Researcher: This site asks a binder to satisfy exposed strand backbone and cover greasy side chains while accommodating the charges beside them. The target is an NAD(P)-dependent alcohol dehydrogenase from Pseudomonadota, possibly just one domain of it.

Target sequence: MRRIQYNKYGGPELMQLEYFELAALGKGEVAVQVRFAAINPIDWKVRNGYLRMVTGKAFPRAMGSDFSGTVVAVGPEVTRFKPGDAVFGFARLRESGALGHAVITHETFMAKKPDRVSYEDAACLGTPGVTAWNGLVDKAKVTAGMHVFINGCRTRDHTHD

Starting minibinder: MRIIINLNDPDDEEYQGPIIIVGLDDDSEQSEEEIERILDEAEAAGADPQSVEDARYIAKLLQ

Modeller: Every structure and binding effect here is computed, not measured. The binder's second strand pairs with the target's backbone at Arg35, Ala37 and Ile39, while its second helix lies across the target's Pro12, Met15 and Trp44. Mutations are always in the binder, and each mutant is compared with the baseline, the best design so far.

Researcher: Evaluate phenylalanine in place of Leu24 with histidine in place of Gln50: better, worse or equivalent?

Modeller: About equivalent in the prediction. Phe24 keeps leucine's contacts with the target's Val34 and Gly100 and its backbone hydrogen bond to Arg35, and also reaches Leu99 and His101. His50 rests on the target's Trp44, as glutamine does. The larger ring fits without evident benefit.

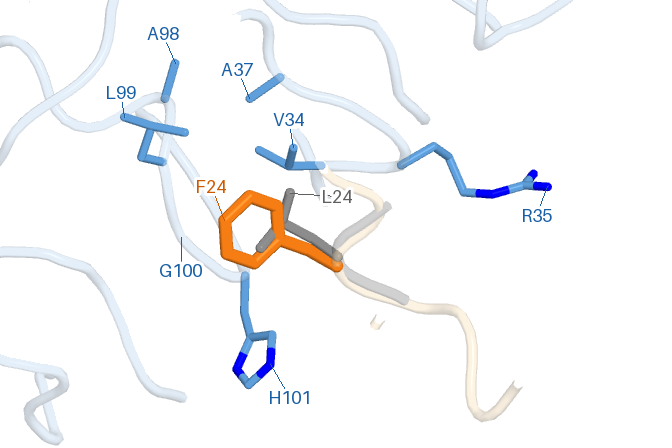
Phenylalanine in place of Leu24 near Val34, Leu99, Gly100 and His101, with the old side chain gray, the new one orange and target residues blue. In every panel, a dashed line is a polar contact in that particular model; the description keeps to bonds found in a majority of the models.

Researcher: Does threonine in place of Ile19, with leucine in place of Ile21, tighten or loosen the modelled complex?

Modeller: Neither, appreciably. Thr19 still touches the target's Cys124 despite being smaller and more polar. Leucine's different branching moves position 21 from the target's Phe36 to Ala38, keeping Glu120 and Cys124.

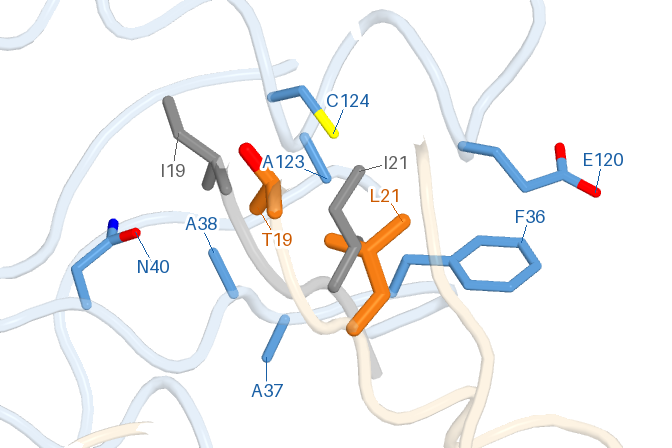
Threonine in place of Ile19 and leucine in place of Ile21, near the target's Phe36, Ala38 and Cys124.

Researcher: Do methionine in place of Ile4 and glycine in place of Ala55 make a weaker binder?

Modeller: Yes, far weaker by prediction, with no reliable bound arrangement. The binder's Ile4 only grazes the target's Phe36 and Glu120, and Ala55 only grazes Ile39, so lost contacts explain little. Glycine may destabilize the second helix, but this pair cannot separate the mutations.

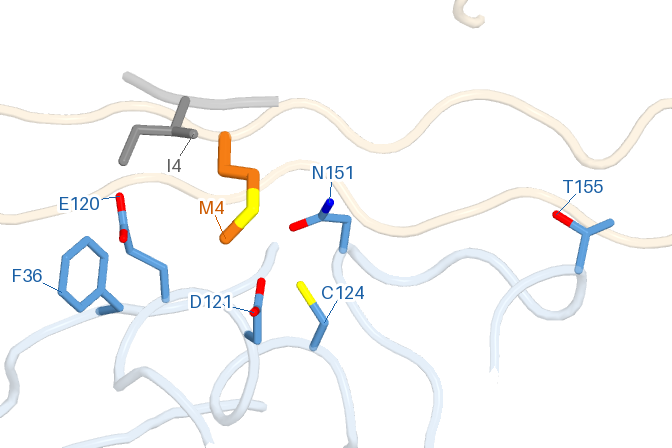
Methionine in place of Ile4, near the target's Phe36 and Glu120.

Researcher: I only have budget for mutants that improve binding. Does tyrosine in place of Leu7, with tryptophan in place of Ile58, qualify?

Modeller: It doesn't; predicted binding is about flat. Tyr7 loses leucine's contact with the target's His158. Trp58 keeps the target's Ile4 but exchanges Met15 and Ile39 for Leu99, so its bulk seems merely to shift the hydrophobic packing.

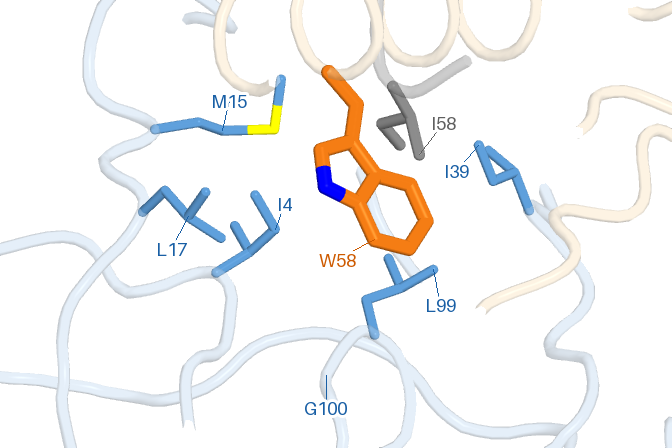
Tryptophan in place of Ile58, among the target's Ile4, Met15, Ile39 and Leu99.

Researcher: How do you rate valine in place of Ile4 with phenylalanine in place of Tyr57?

Modeller: Roughly equivalent in the model. The shorter Val4 gives up an already faint contact. Phe57 covers the target's Pro12, Glu13 and Met15 just as tyrosine does, suggesting that the hydroxyl is dispensable.

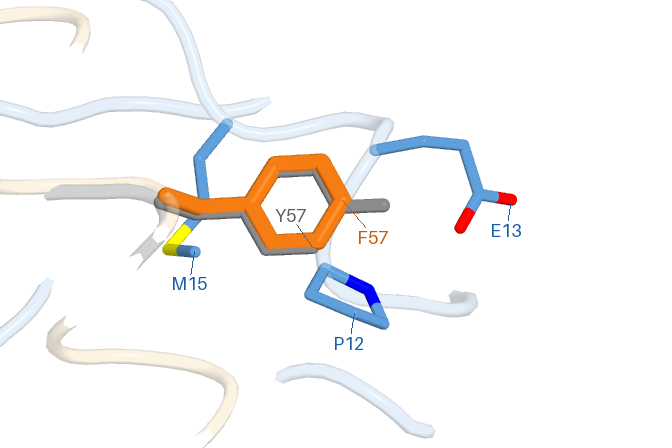
Phenylalanine in place of Tyr57, beside the target's Pro12, Glu13 and Met15.

Researcher: Is the complex tighter or looser with glutamate in place of Gln50 and threonine in place of Asp54?

Modeller: The modelled strength hardly moves. Glu50 stays on the target's Trp44. Thr54 replaces a salt bridge to the target's Arg47 with a hydrogen bond, keeps Met15 and adds Ile39, while the binder's Ile58 reaches Leu99. The added packing may offset the lost charge pairing.

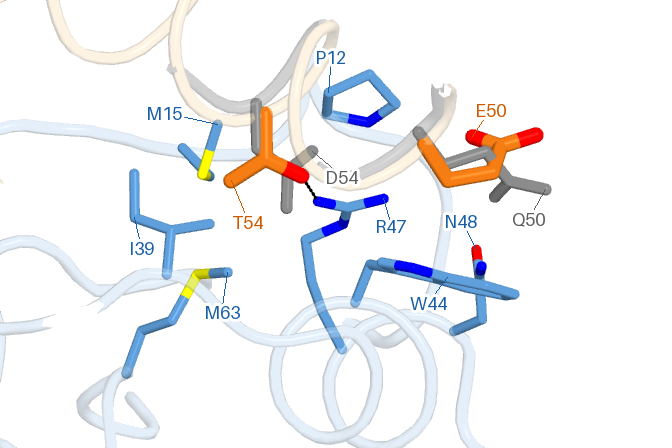
Glutamate in place of Gln50 and threonine in place of Asp54, near the target's Trp44 and Arg47.

Researcher: Do serine in place of Asn6 and valine in place of Ile58 weaken binding?

Modeller: No, it is predicted to stay much the same. Ser6 loses the target's Asp121 and Cys124 but keeps Thr155 and hydrogen-bonds to the backbone of Arg154. The binder's Ile5 gains backbone pairing with Arg156, perhaps compensating. Val58 retains the target's Met15 and Ile39 but loses its Ile4.

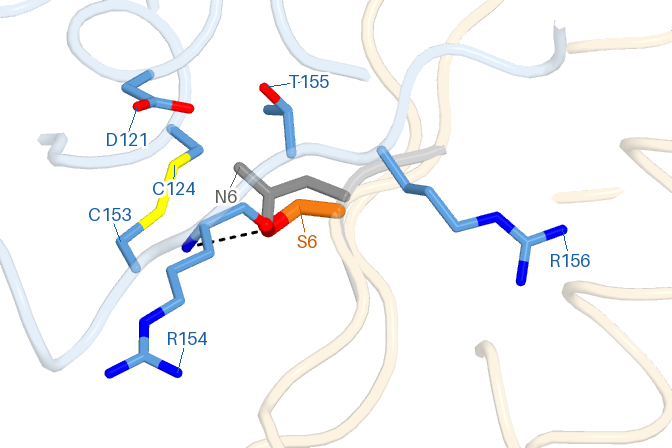
Serine in place of Asn6, near the target's Asp121, Arg154 and Thr155.

Researcher: Does histidine in place of Leu7, with methionine in place of Leu61, earn a share of my budget?

Modeller: No, computed binding is essentially level. Position 7 moves from the target's His158 to Arg156. The flexible Met61 keeps the target's Met15 and Gln16 and extends to its Ile4 and Leu17, but the broader coverage brings this pair no clear gain.

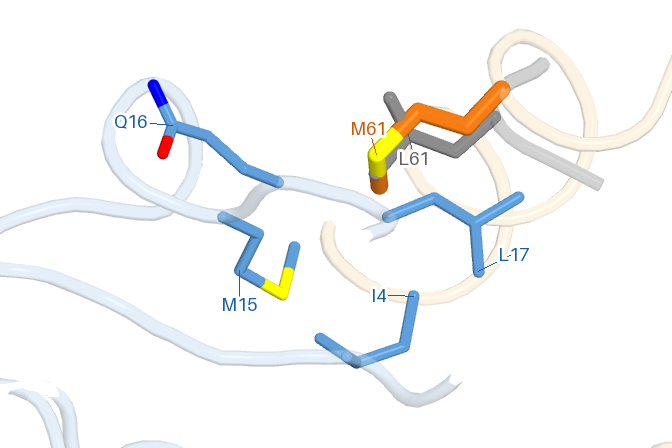
Methionine in place of Leu61, beside the target's Ile4, Met15, Gln16 and Leu17.

Researcher: Evaluate methionine in place of Ile4, this time with glutamate in place of Gln50.

Modeller: About equivalent, as predicted. Met4 lies against the target's Glu120 and Asp157, where isoleucine makes only glancing contacts, and Glu50 keeps Trp44. Since methionine is tolerated here, glycine at 55 becomes the likelier cause of the earlier large predicted loss.

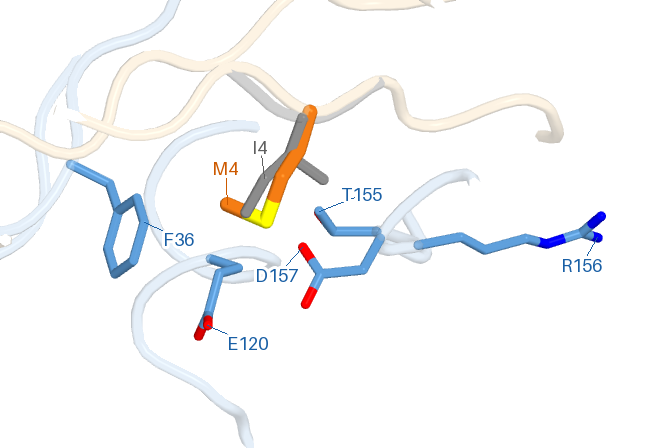
Methionine in place of Ile4, near the target's Glu120 and Asp157.

Researcher: Do histidine in place of Arg2 and methionine in place of Leu24 tighten or loosen the complex?

Modeller: Neither, to any real extent, in the model. Shorter and mostly uncharged, His2 loses arginine's salt bridge to the target's Glu120. Met24 preserves leucine's contacts and adds packing with the target's Arg35 and Leu99. Either the bridge contributes little or the mutations offset each other.

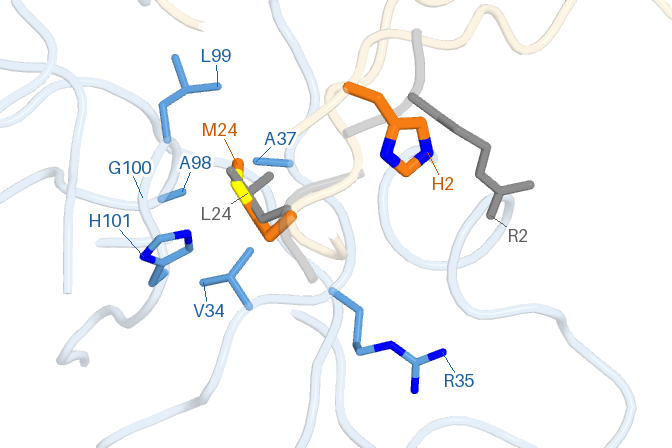
Histidine in place of Arg2 and methionine in place of Leu24, with the target's Val34, Arg35 and Leu99.

Researcher: Is the binder weaker with leucine in place of Val22 and arginine in place of Glu41?

Modeller: No, expected binding is about unchanged. Leu22 keeps the backbone hydrogen bond to the target's Ala37 while its side chain switches from Ile39 to Leu99. Position 41, previously skimming the target's His158, now puts a positive charge near Arg156. New contacts elsewhere, including the binder's Glu14 bonding to the target's Asn151, may balance any repulsion.

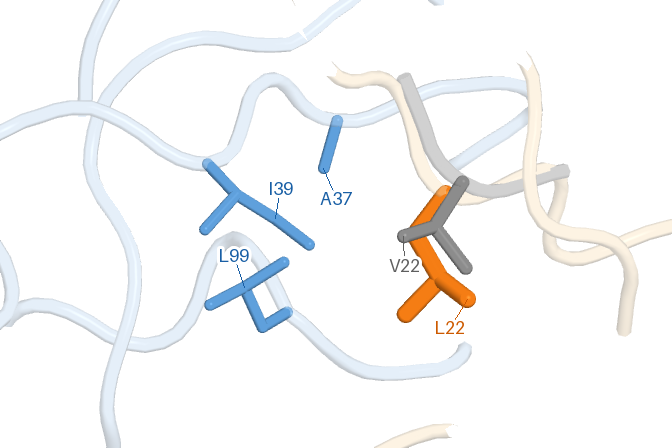
Leucine in place of Val22, near the target's Ala37, Ile39 and Leu99.

Researcher: Is glutamate in place of Asp9, with histidine in place of Asp25, worth paying for?

Modeller: It isn't; predicted binding stays about flat. Asp9 only brushes the target's Arg154 and Arg156, and the longer glutamate finds no lasting partner. His25 leans on the target's Arg35 as aspartate does, so a negative charge there seems optional.

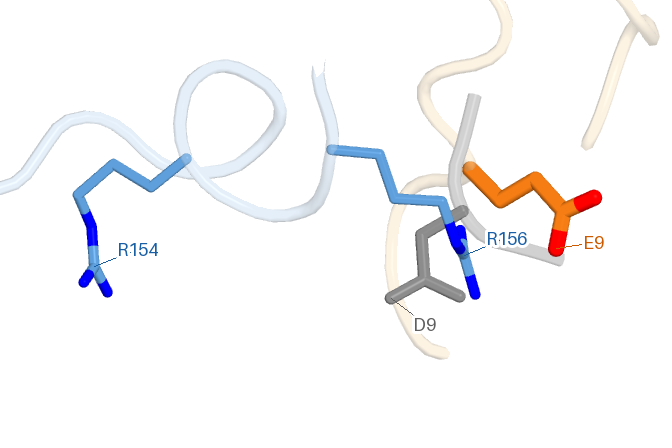
Glutamate in place of Asp9, with the target's Arg154 and Arg156.

Researcher: Tyrosine in place of Gln50 and asparagine in place of Asp54: better, worse or equivalent?

Modeller: Equivalent, or nearly so, by prediction. Tyr50 keeps the contact with the target's Trp44, with no apparent reward for being aromatic. Asn54 retains the target's Met15 and turns the Arg47 salt bridge into a hydrogen bond. As with threonine, a neutral acceptor appears sufficient.

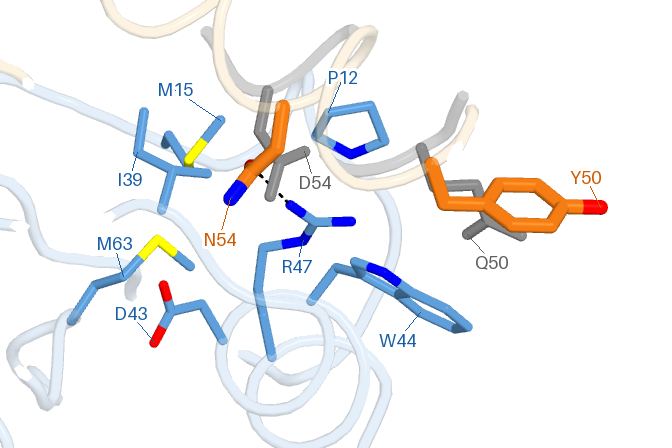
Tyrosine in place of Gln50 and asparagine in place of Asp54, near the target's Met15, Trp44 and Arg47.

Researcher: Which way does the complex go with glutamine in place of Glu14 and leucine in place of Ile21?

Modeller: Neither noticeably tighter nor looser in the model. Position 14 has no consistent partner before or after. Leu21 again trades the target's Phe36 for Ala38, and the binder's Gln16 picks up Gly152. Either aliphatic shape seems acceptable at 21.

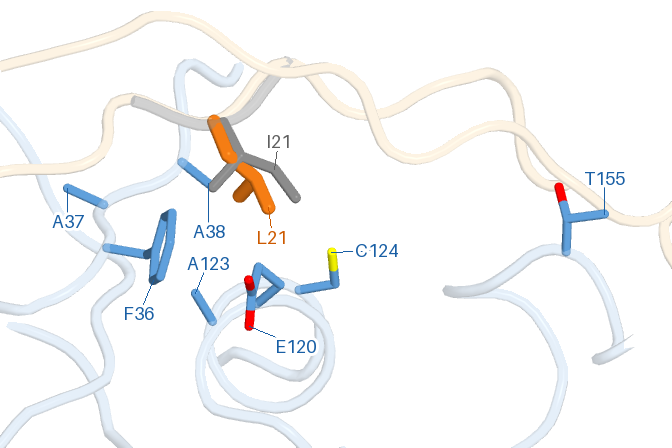
Leucine in place of Ile21, near the target's Phe36, Ala38, Glu120 and Cys124.

Researcher: Do proline in place of Ala55 and glycine in place of Ile58 make a weaker binder?

Modeller: Yes, predicted binding is much weaker, and no dependable complex emerges. Proline removes a backbone hydrogen-bond donor within the helix. Glycine adds flexibility and removes the side chain that covers the target's Ile4, Met15 and Ile39. Either could be responsible, though both large losses involve replacing Ala55 with a poor helix former.

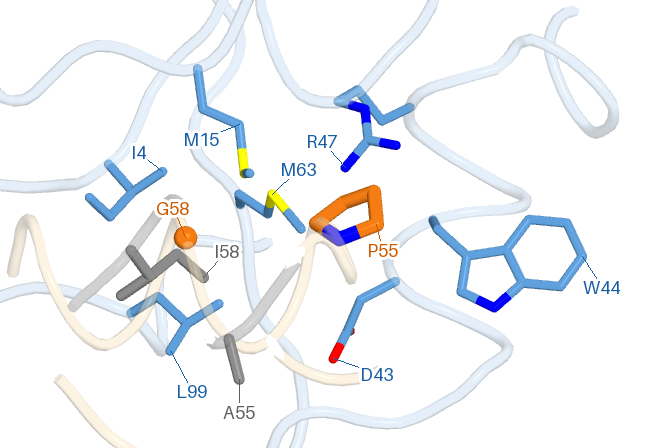
Proline in place of Ala55 and glycine in place of Ile58, laid onto the baseline's pose near the target's Ile4, Met15 and Trp44.

Researcher: Does threonine in place of Ile19, with aspartate in place of Ser51, qualify for my budget?

Modeller: It qualifies; predicted binding goes up, and this mutant becomes the baseline. Serine scarcely reaches the target, whereas Asp51 settles against its Ile39, Asn40 and Pro41. Thr19 keeps the target's Cys124, and the binder's Ile58 gains Leu99. Thr19 brings no gain in its earlier pairing, so a closer fit at 51 is the likelier explanation, though aspartate is never tested alone.

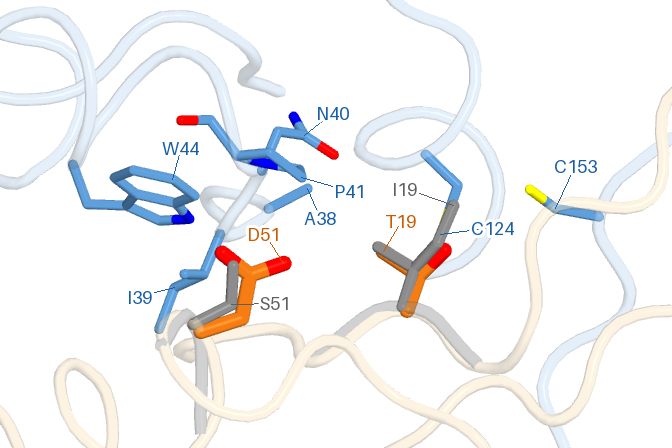
Threonine in place of Ile19 and aspartate in place of Ser51, near the target's Ile39, Asn40, Pro41 and Cys124.

Researcher: With Thr19 and Asp51 carried forward, evaluate leucine in place of Gln50 and valine in place of Tyr57.

Modeller: About equivalent in the prediction, so the baseline stands. Leu50 stays on the target's Trp44. Val57 keeps the target's Met15 but loses Pro12 and Glu13, and the binder's Asp48 slips off Pro41. Even the ring at 57 appears dispensable in this pairing.

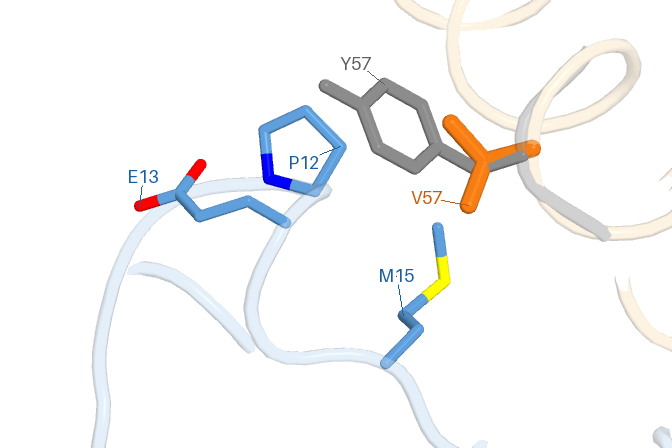
Valine in place of Tyr57, near the target's Pro12, Glu13 and Met15.

Researcher: Do proline in place of Leu7 and histidine in place of Gln16 tighten or loosen the complex?

Modeller: They tighten the modelled complex, and both are kept. Leu7 only skims the target's Arg154 in this baseline, Gln16 has no regular partner, and neither replacement holds a contact. The contacts therefore don't explain the gain. Proline might stiffen its loop, but neither mutation can be credited alone.

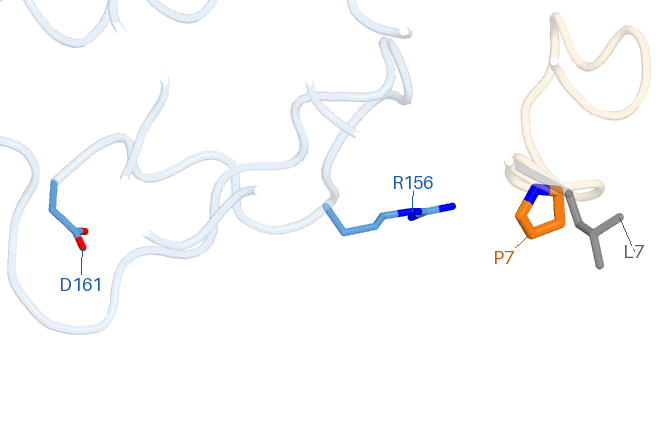
Proline in place of Leu7, with the target's Arg156 and Asp161.

Researcher: Which design is best overall?

Modeller: That last mutant, carrying Pro7, His16, Thr19 and Asp51. It is predicted to bind better than the starting design, with a confidently modelled interface.

Final sequence: MRIIINPNDPDDEEYHGPTIIVGLDDDSEQSEEEIERILDEAEAAGADPQDVEDARYIAKLLQ

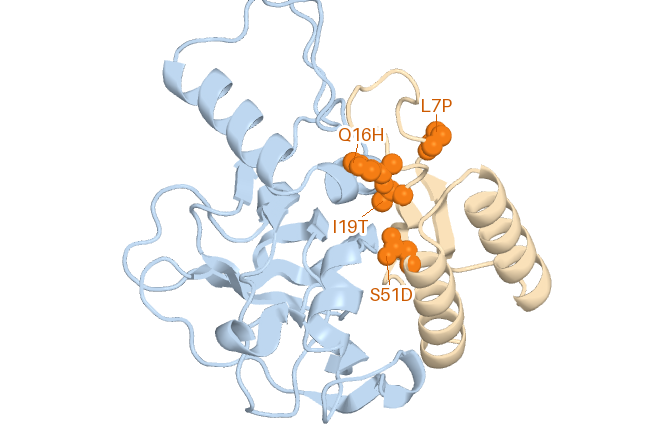
The final complex, with the target pale blue, the binder pale orange and side chains that differ from the start as orange spheres.

Researcher: What does this target want from a binder?

Modeller: The predictions favor backbone pairing from binder positions 20, 22 and 24 to the target's Ile39, Ala37 and Arg35, with hydrophobic side chains there and at 21. On the second helix, they favor nonpolar residues at 58, 61 and 62 over the target's Ile4, Met15, Leu17 and Leu99. Enlarging side chains in these patches brings no clear predicted gain.

They also favor aspartate at 51, which in the final model fits against the target's Ile39, Asn40 and Pro41 and hydrogen-bonds to Trp44, and a hydrogen-bond acceptor at 54 facing Arg47. Binder positions 50 and 57 accept varied side chains. Keep Thr19, and keep Pro7 and His16 together, since their separate effects are unknown. Above all, the predictions favor preserving the second helix: retain Ala55, and avoid glycine or proline there and glycine at 58.